Side-chain edits to a nanobody against a gamma-butyrobetaine hydroxylase-like domain

A binder at this site must cover a surface, formed largely of strands, where hydrophobic side chains lie among charged and polar groups. Burying the former is generally favorable, while stripping water from the latter carries a cost unless they find new partners. The target is a gamma-butyrobetaine hydroxylase-like N-terminal domain-containing protein from Planctomycetia, and the binder is a 113-residue nanobody. All structures and binding outcomes here are computed predictions, not measurements.

Target sequence: MDAPKSIEASRDDRELRITWNDGHQSAYGFKYLREQCQCAQCVDEITGELLLDPDSVPTDIQINDAKLVGNYALKIIWSNGHDTGLYTWIRLRELCHSSTGQQPPTGTDD

Starting nanobody sequence: QVQLQESGGGLVQAGGSLRLSCAASGNPLVLINAGWYRQAPGKEREFVAAINLFGSTNYADSVKGRFTISRDNAKNTVYLQMNSLKPEDTAVYYCASDDGEYWGQGTQVTVSS

This is the structural model for those sequences.
Amino acid sequence: MDAPKSIEASRDDRELRITWNDGHQSAYGFKYLREQCQCAQCVDEITGELLLDPDSVPTDIQINDAKLVGNYALKIIWSNGHDTGLYTWIRLRELCHSSTGQQPPTGTDD
Amino acid sequence: QVQLQESGGGLVQAGGSLRLSCAASGNPLVLINAGWYRQAPGKEREFVAAINLFGSTNYADSVKGRFTISRDNAKNTVYLQMNSLKPEDTAVYYCASDDGEYWGQGTQVTVSS
């Protein structure tokens, strides 16, 4: 999956925003995004078990910095010191669908 | 391949204004953390201004209040608005990604008294 067209963030709204190449726009709350981290500290690489305690993520968590990794992912450096989180473009697009609540399967719009 | 291209430099009288542009190609996100640097003849390159993912800005003391960095994500372009220019601002101005991986070729700014 290609890199998105743009990425923006708001500290006041605590929100990461992505504009994709197809024109779709995603928004991710910082706490939600932090809870969805799949690095080895957050998810067991062998079993897939969630290692992150969701209650340990502050409601007011911030992104300190974000960096591109190759052409396939975004690395996020969090205000609580967590900096091992890698979010692929595919993963971020999947999280957008999940964050909008129930998604009825349609199969009619391609 | 990623490239950064500065433009907007030139000759201007003291007290005048210029707007520099830095356009990126090859990767639409290379400027999410971006900066401007300058190097005068016989001097080391110095930091001028930076803008981060959040749009927060940072300036060298020598340019605060006179220079403004901004970004247009739709155009993959970062700007430096330079007002109240002084002869001491004469330099080659470089655009760079915040990780230091990519630099532009530079654009000359000359401020005459």
């Amino acid at each position: 999956m290609d890199a998105p067209k743009s990425i923006e963030a708001s500290r006041d709204d605590r929100e990461l925003r992505i504009t994709w190449n197809d024109g779709h726009q995603s928004a991710y709350g910082f706490k939600y995004l932090r809870e969805q981290c799949q690095c080895a500290q957050c998810v067991d690489e062998i079993t897939g078990e969630l290692l992150l305690d969701p209650d340990s993520v502050p409601t007011d968590i911030q992104i300190n910095d974000a960096k591109l990794v190759g052409n396939y992912a975004l690395k996020i450096i969090w205000s609580n010191g967590h900096d091992t989180g890698l979010y692929t473009w595919i993963r971020l697009r999947e999280l957008c669908h999940s964050s909008t609540g129930q998604q009825p399967p349609t199969g009619t719009d391609d | 391949q990623v490239q950064l291209q500065e433009s907007g430099g030139g000759l201007v009288q003291a007290g005048g204004s210029l707007r520099l542009s830095c356009a990126a190609s090859g990767n639409p996100l290379v400027l999410i953390n971006a900066g401007w640097y300058r190097q005068a003849p016989g001097k080391e390159r110095e930091f001028v201004a930076a803008i981060n993912l959040f749009g927060s800005t940072n300036y060298a003391d020598s340019v605060k209040g006179r220079f403004t960095i901004s970004r247009d994500n739709a155009k993959n372009t970062v700007y430096l608005q330079m007002n109240s220019l002084k002869p001491e601002d004469t330099a080659v101005y470089y655009c760079a990604s915040d990780d230091g991986e990519y630099w532009g070729q530079g654009t000359q700014v000359t401020v005459s008294s």

Numbering is sequential along each chain and follows no antibody scheme. Edits are always to the binder, whose binding loops are CDR1, CDR2 and CDR3. Each variant is made from, and compared with, the parent sequence, meaning the best design up to that point.

(1) L53Y replaces a CDR2 leucine that lies against target strand residues I7, E8 and A9. Against the target, the variant is predicted to perform far worse than the parent sequence. No reliable complex emerges, so any explanation is tentative: the ring may be too large, or its hydroxyl may lack a partner.

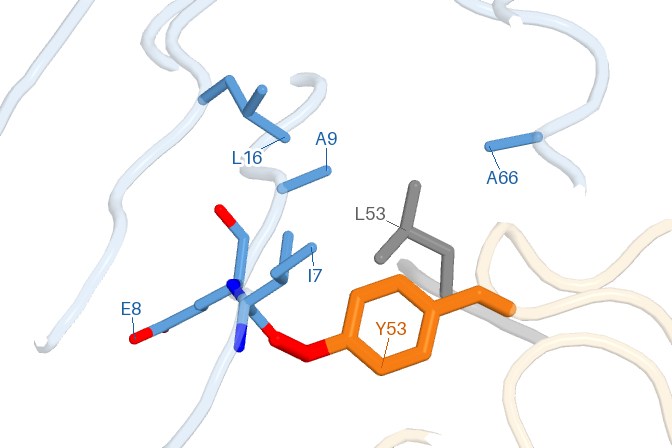
L53Y beside target I7, E8, A9, L16 and A66, with the old side chain gray, the new one orange and target residues blue. The close-ups each come from a single predicted structure, whose polar contacts are dashed; the text follows the consensus of the predictions, so the two can differ.

(2) L29I and V30I alter CDR1, and D99Y alters CDR3. L29 rests on target P4, S6, I7, L68 and W89, V30 only grazes target L68, and D99 has no stable contact. Predicted binding goes up, and all three edits enter the parent sequence. I29 keeps the leucine's contacts and adds target A3, while I30 remains peripheral. Y99 hydrogen-bonds to target D65 and lies against it and target K67. Exchanging an idle acid for a hydrogen-bond donor plausibly helps, though no edit is isolated.

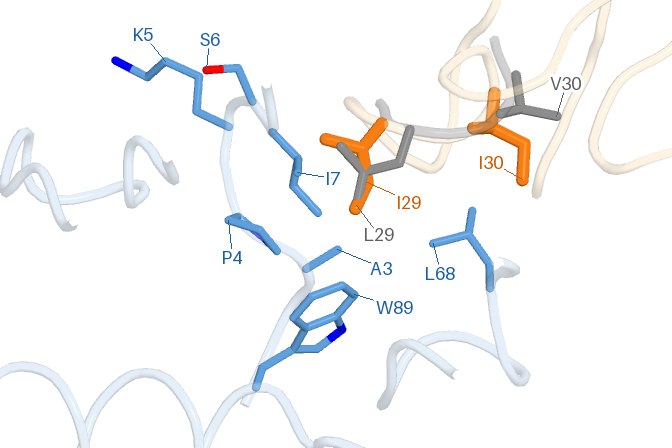
L29I and V30I near target P4, S6, I7, L68 and W89.

(3) P28I changes a CDR1 proline that contacts target K5. It comes with D98E, at a CDR3 residue that brushes target K67 and L68, and Y99Q, which replaces the tyrosine bonded to target D65. With these edits, the binder is expected to bind far more loosely. Its placement becomes uncertain. Loss of the proline's rigidity or of the tyrosine's ring could each contribute.

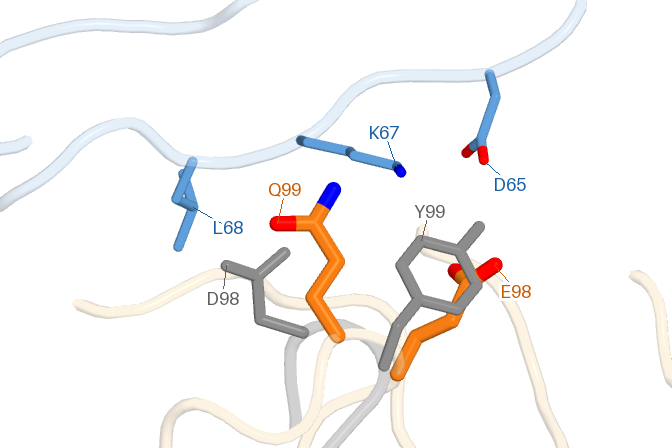
Y99Q and D98E, overlaid on the parent's pose, near target D65, K67 and L68.

(4) L53R puts arginine in place of the leucine on target I7, E8 and A9. The model expects binding to fall sharply, and it finds no dependable binding position. Although target E8 is acidic, the neighborhood is otherwise largely nonpolar, and burying a charge there is probably costly.

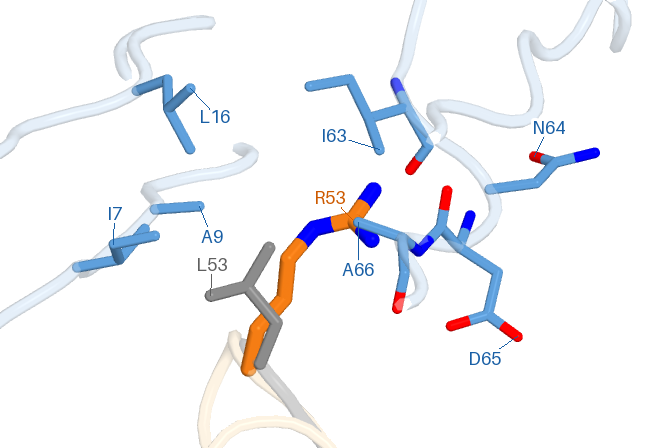
L53R, overlaid on the parent's pose, near target I7, A9, L16, I63 and D65.

(5) I30V, F54I and D98S touch all three loops. I30 and D98 make only glancing contacts, whereas F54 in CDR2 covers target A9, S10, R11, F30 and I63. The variant is predicted to outperform the parent sequence and replaces it. I54 retains only target A9 and R11, and V30 and S98 graze target L68. Binder N52 now hydrogen-bonds to the backbone of target N64 and rests on target D65. A smaller residue at 54 may let CDR2 settle, and removing an acid from the vicinity of target D65 may also help.

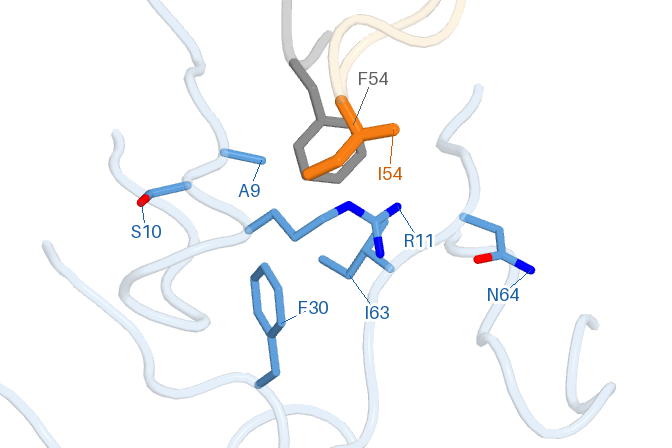
F54I near target A9, S10, R11, F30, I63 and N64.

(6) I32M changes a CDR1 residue resting on target L68, while L53I and I54R change the CDR2 pair covering target I7, E8, A9 and R11. Computed binding goes down steeply, with no credible docked structure. Arginine at 54 could be repelled by target R11, but the two changes in hydrophobic shape may matter as well.

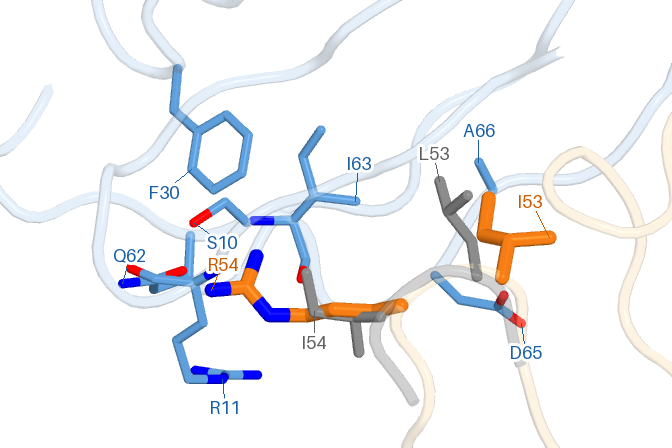
I54R and L53I, overlaid on the parent's pose, near target R11, F30, I63 and D65.

(7) I29D, N52R and I54S replace, respectively, the isoleucine among target I7, L68 and W89, the asparagine bonded to the target N64 backbone, and the isoleucine on target A9 and R11. The resulting binder is predicted to hold the target far more loosely. The model cannot place it with confidence. A carboxylate in the hydrophobic patch is a likely liability, although the other edits also remove interacting side chains.

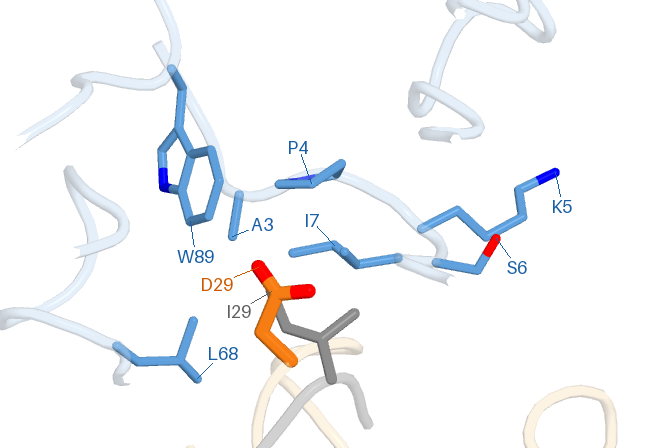
I29D, overlaid on the parent's pose, near target P4, I7, L68 and W89.

(8) I29Y and V30Y introduce tyrosines where CDR1 meets the patch around target L68, and N52D turns the amide bonded to target N64 into an acid. The model expects a large fall in binding and offers no trustworthy arrangement. The rings may crowd the interface, and D52 would lose its side-chain hydrogen-bond donor while bringing negative charge beside target D65.

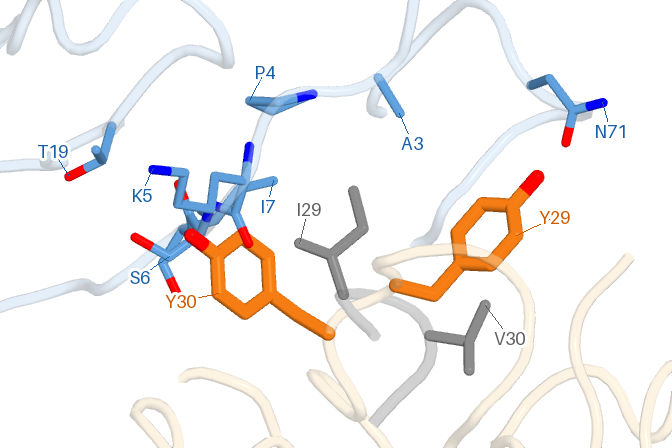
I29Y and V30Y, overlaid on the parent's pose, near target P4, K5, S6, I7 and N71.

(9) I29L, I54F and Y99D restore three starting residues. In the parent, I29 occupies the patch around target W89, I54 meets target A9 and R11, and Y99 engages target D65 and K67. The variant is predicted to perform far worse than the parent sequence. L29 makes the same contacts as I29, and F54 regains target F30 and I63. However, D99 merely brushes target L68, and binder N52 loses target N64 and D65. The lost hydrogen bonds seem to outweigh the wider packing.

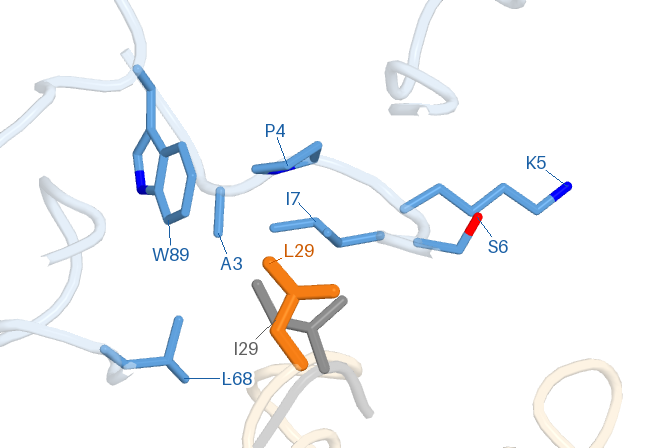
I29L near target P4, S6, I7, L68 and W89.

(10) I32T shortens the CDR1 side chain resting on target L68 and gives it a hydroxyl. Predicted binding drops steeply. T32 leaves target L68 and only grazes target I7. CDR2 contacts shift too: L53 loses target E8, and I54 trades target R11 for I63 and N64. Despite its small footprint, I32 appears to provide hydrophobic support that helps seat the binder.

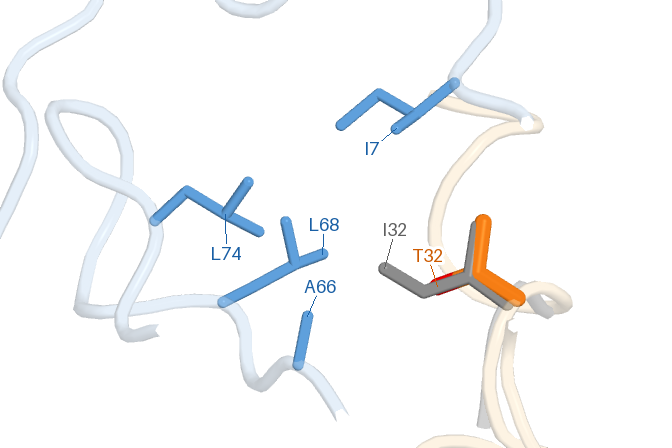
I32T near target I7, A66, L68 and L74.

(11) V30S replaces a valine in marginal contact with target L68. With serine here, the binder is expected to bind more loosely. S30 still grazes target L68, and binder P28 and I29 even gain contacts with target K5 and A3, respectively. The contacts do not explain the decline.

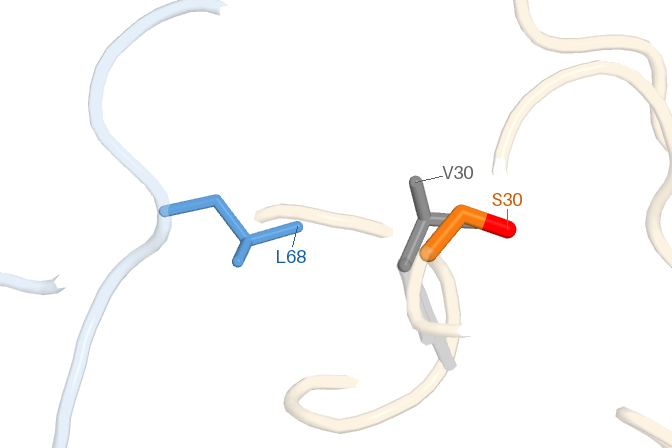
V30S beside target L68.

(12) L53T exchanges the leucine on target I7, E8 and A9 for a shorter, more polar residue. The model expects binding to fall a long way, and no well-defined complex forms. Threonine probably covers too little of the nonpolar surface while asking it to accommodate a hydroxyl.

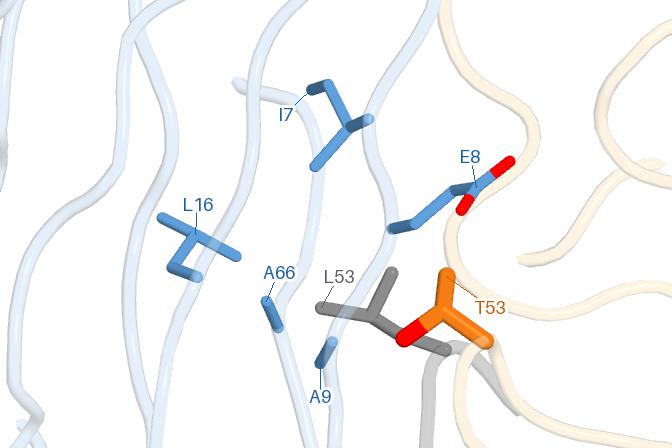
L53T, overlaid on the parent's pose, near target I7, E8, A9, L16 and A66.

(13) L53Y and I54G alter the CDR2 pair spanning target I7 to A9 and R11, while Y99F removes the hydroxyl from the tyrosine bonded to target D65. The variant is predicted to fare far worse than the parent sequence. Its position on the target is unresolved. L53Y alone had this effect in variant 1, so little can be concluded about the other edits.

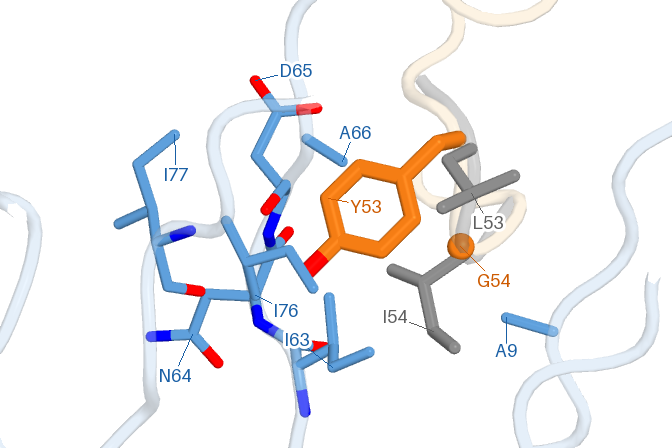
L53Y and I54G, overlaid on the parent's pose, near target A9, I63, N64, D65 and A66.

(14) I29H places histidine where isoleucine contacts target P4, S6, I7, L68 and W89. Modelled binding goes down. H29 keeps target I7 and L68, reaches A3 and hydrogen-bonds to the P4 backbone, but it no longer packs against S6 or W89. The new bond apparently does not compensate for the poorer hydrophobic fit.

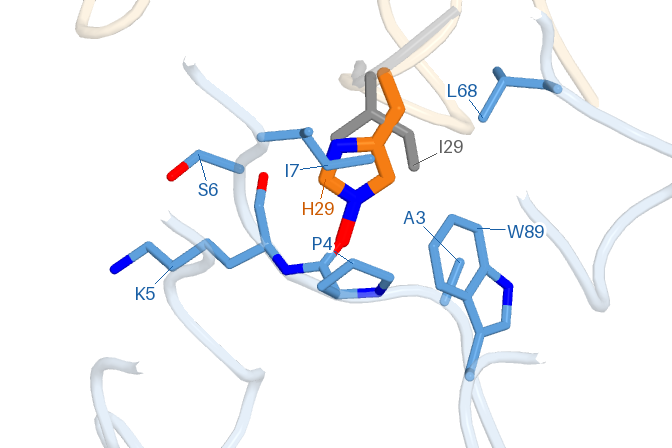
H29 from the I29H edit near target A3, P4, S6, I7, L68 and W89.

(15) L53F substitutes phenylalanine for the leucine on target I7, E8 and A9. With this edit, the binder is predicted to bind more tightly, and the variant becomes the parent sequence. F53 keeps those contacts, extends to target L16, I63, D65 and A66, and hydrogen-bonds to D65 through its own backbone. Binder I54 moves from target A9 and R11 to I63 and N64, and P28 gains target K5. The ring seems to fill a hydrophobic recess that leucine only partly occupies. This suggests that tyrosine's difficulty is its hydroxyl more than its ring, although it was tested in different parents.

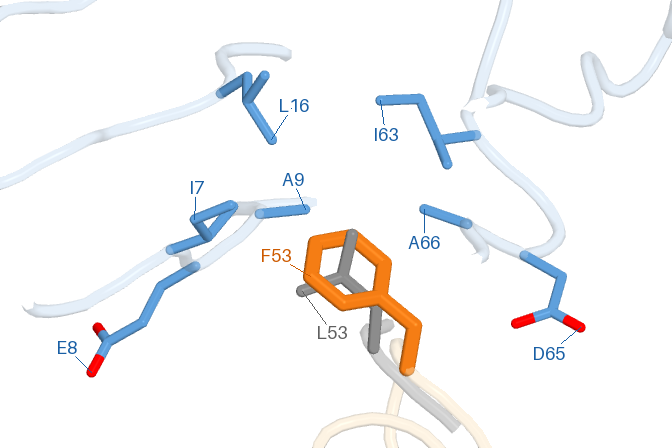
L53F among target I7, E8, A9, L16, I63, D65 and A66.

(16) N33D converts a CDR1 amide, hydrogen-bonded to the backbone of target A66, into a carboxylate. The model expects binding to fall markedly. That bond disappears, D33 sits close to the like-charged target D65, and binder N52 loses its bond to target N64. Since the size hardly changes, repulsion and the missing donor are the likely causes.

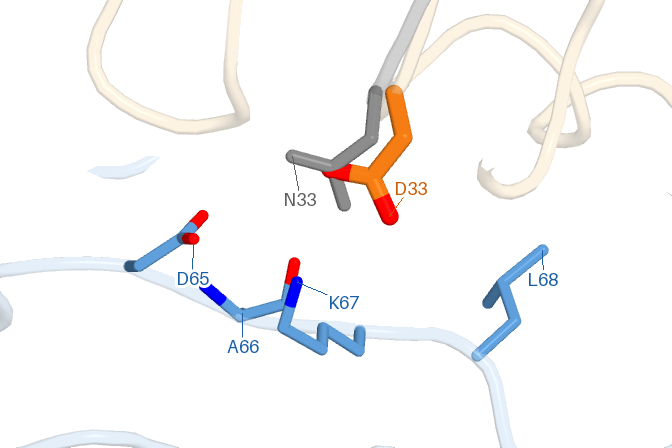
N33D near target D65, A66, K67 and L68.

(17) V30A trims the valine that grazes target L68, F53L replaces the ring reaching target L16 and A66, and I54L reshapes the residue on target I63 and N64. The variant is predicted to perform far worse than the parent sequence. L53 holds only target I7 and A9, without the backbone bond to D65. L54 meets target A9, R11 and I63, A30 stays marginal, and binder N33 gains a bond to target D65. Emptying the recess probably accounts for part of the loss, consistent with variant 15.

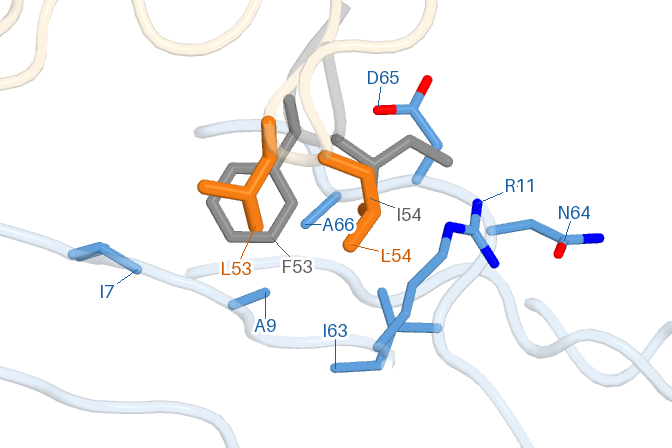
F53L and I54L near target I7, A9, R11, I63, D65 and A66.

(18) I29V shortens the residue in the patch around target W89, V30F enlarges its neighbor at the edge of target L68, and N52L replaces the amide that engages target N64 and D65. Predicted binding goes down sharply. V29 retains only target I7, and although F30 now packs against target L68, L52 has no lasting contact. Binder F53 also loses its packing and hydrogen bond with target D65. Both CDR1 and CDR2 seem to lose anchoring that the added ring cannot replace.

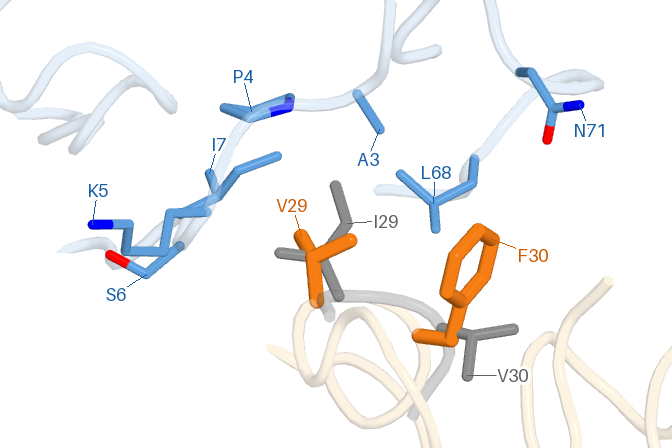
I29V and V30F near target P4, S6, I7, L68 and N71.

The best design overall is variant 15, which differs from the start by L29I, L53F, F54I, D98S and D99Y. It is predicted to bind far better than the starting nanobody, and its interface is modelled with confidence.

Final nanobody sequence: QVQLQESGGGLVQAGGSLRLSCAASGNPIVLINAGWYRQAPGKEREFVAAINFIGSTNYADSVKGRFTISRDNAKNTVYLQMNSLKPEDTAVYYCASSYGEYWGQGTQVTVSS

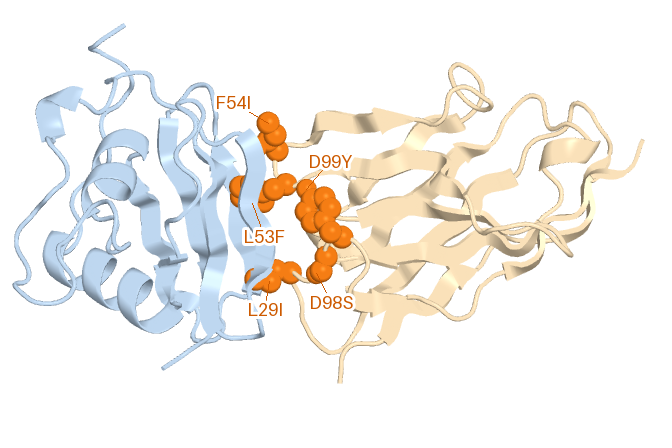
The final complex, with the target pale blue, the binder pale orange and side chains that differ from the start as orange spheres.

For this target, the predictions favor two hydrophobic anchors. In CDR1, isoleucine at 29 covers target P4, S6, I7, L68 and W89, as leucine also does, supported by I32 on target L68 and P28 on target K5. In CDR2, phenylalanine at 53 fills the space bounded by target I7, A9, L16, I63 and A66, with isoleucine at 54 alongside.

Around target D65, the predictions favor neutral hydrogen-bond donors: N33 for the target A66 backbone, N52 for the target N64 backbone, and Y99 for D65 itself. The evidence for positions 28, 52, 54 and 99 comes only from combined edits and is less certain. The predictions argue against tyrosine, arginine or threonine at 53, polar replacements at 29, 30 or 32, and acidic side chains near target D65, most clearly at 33.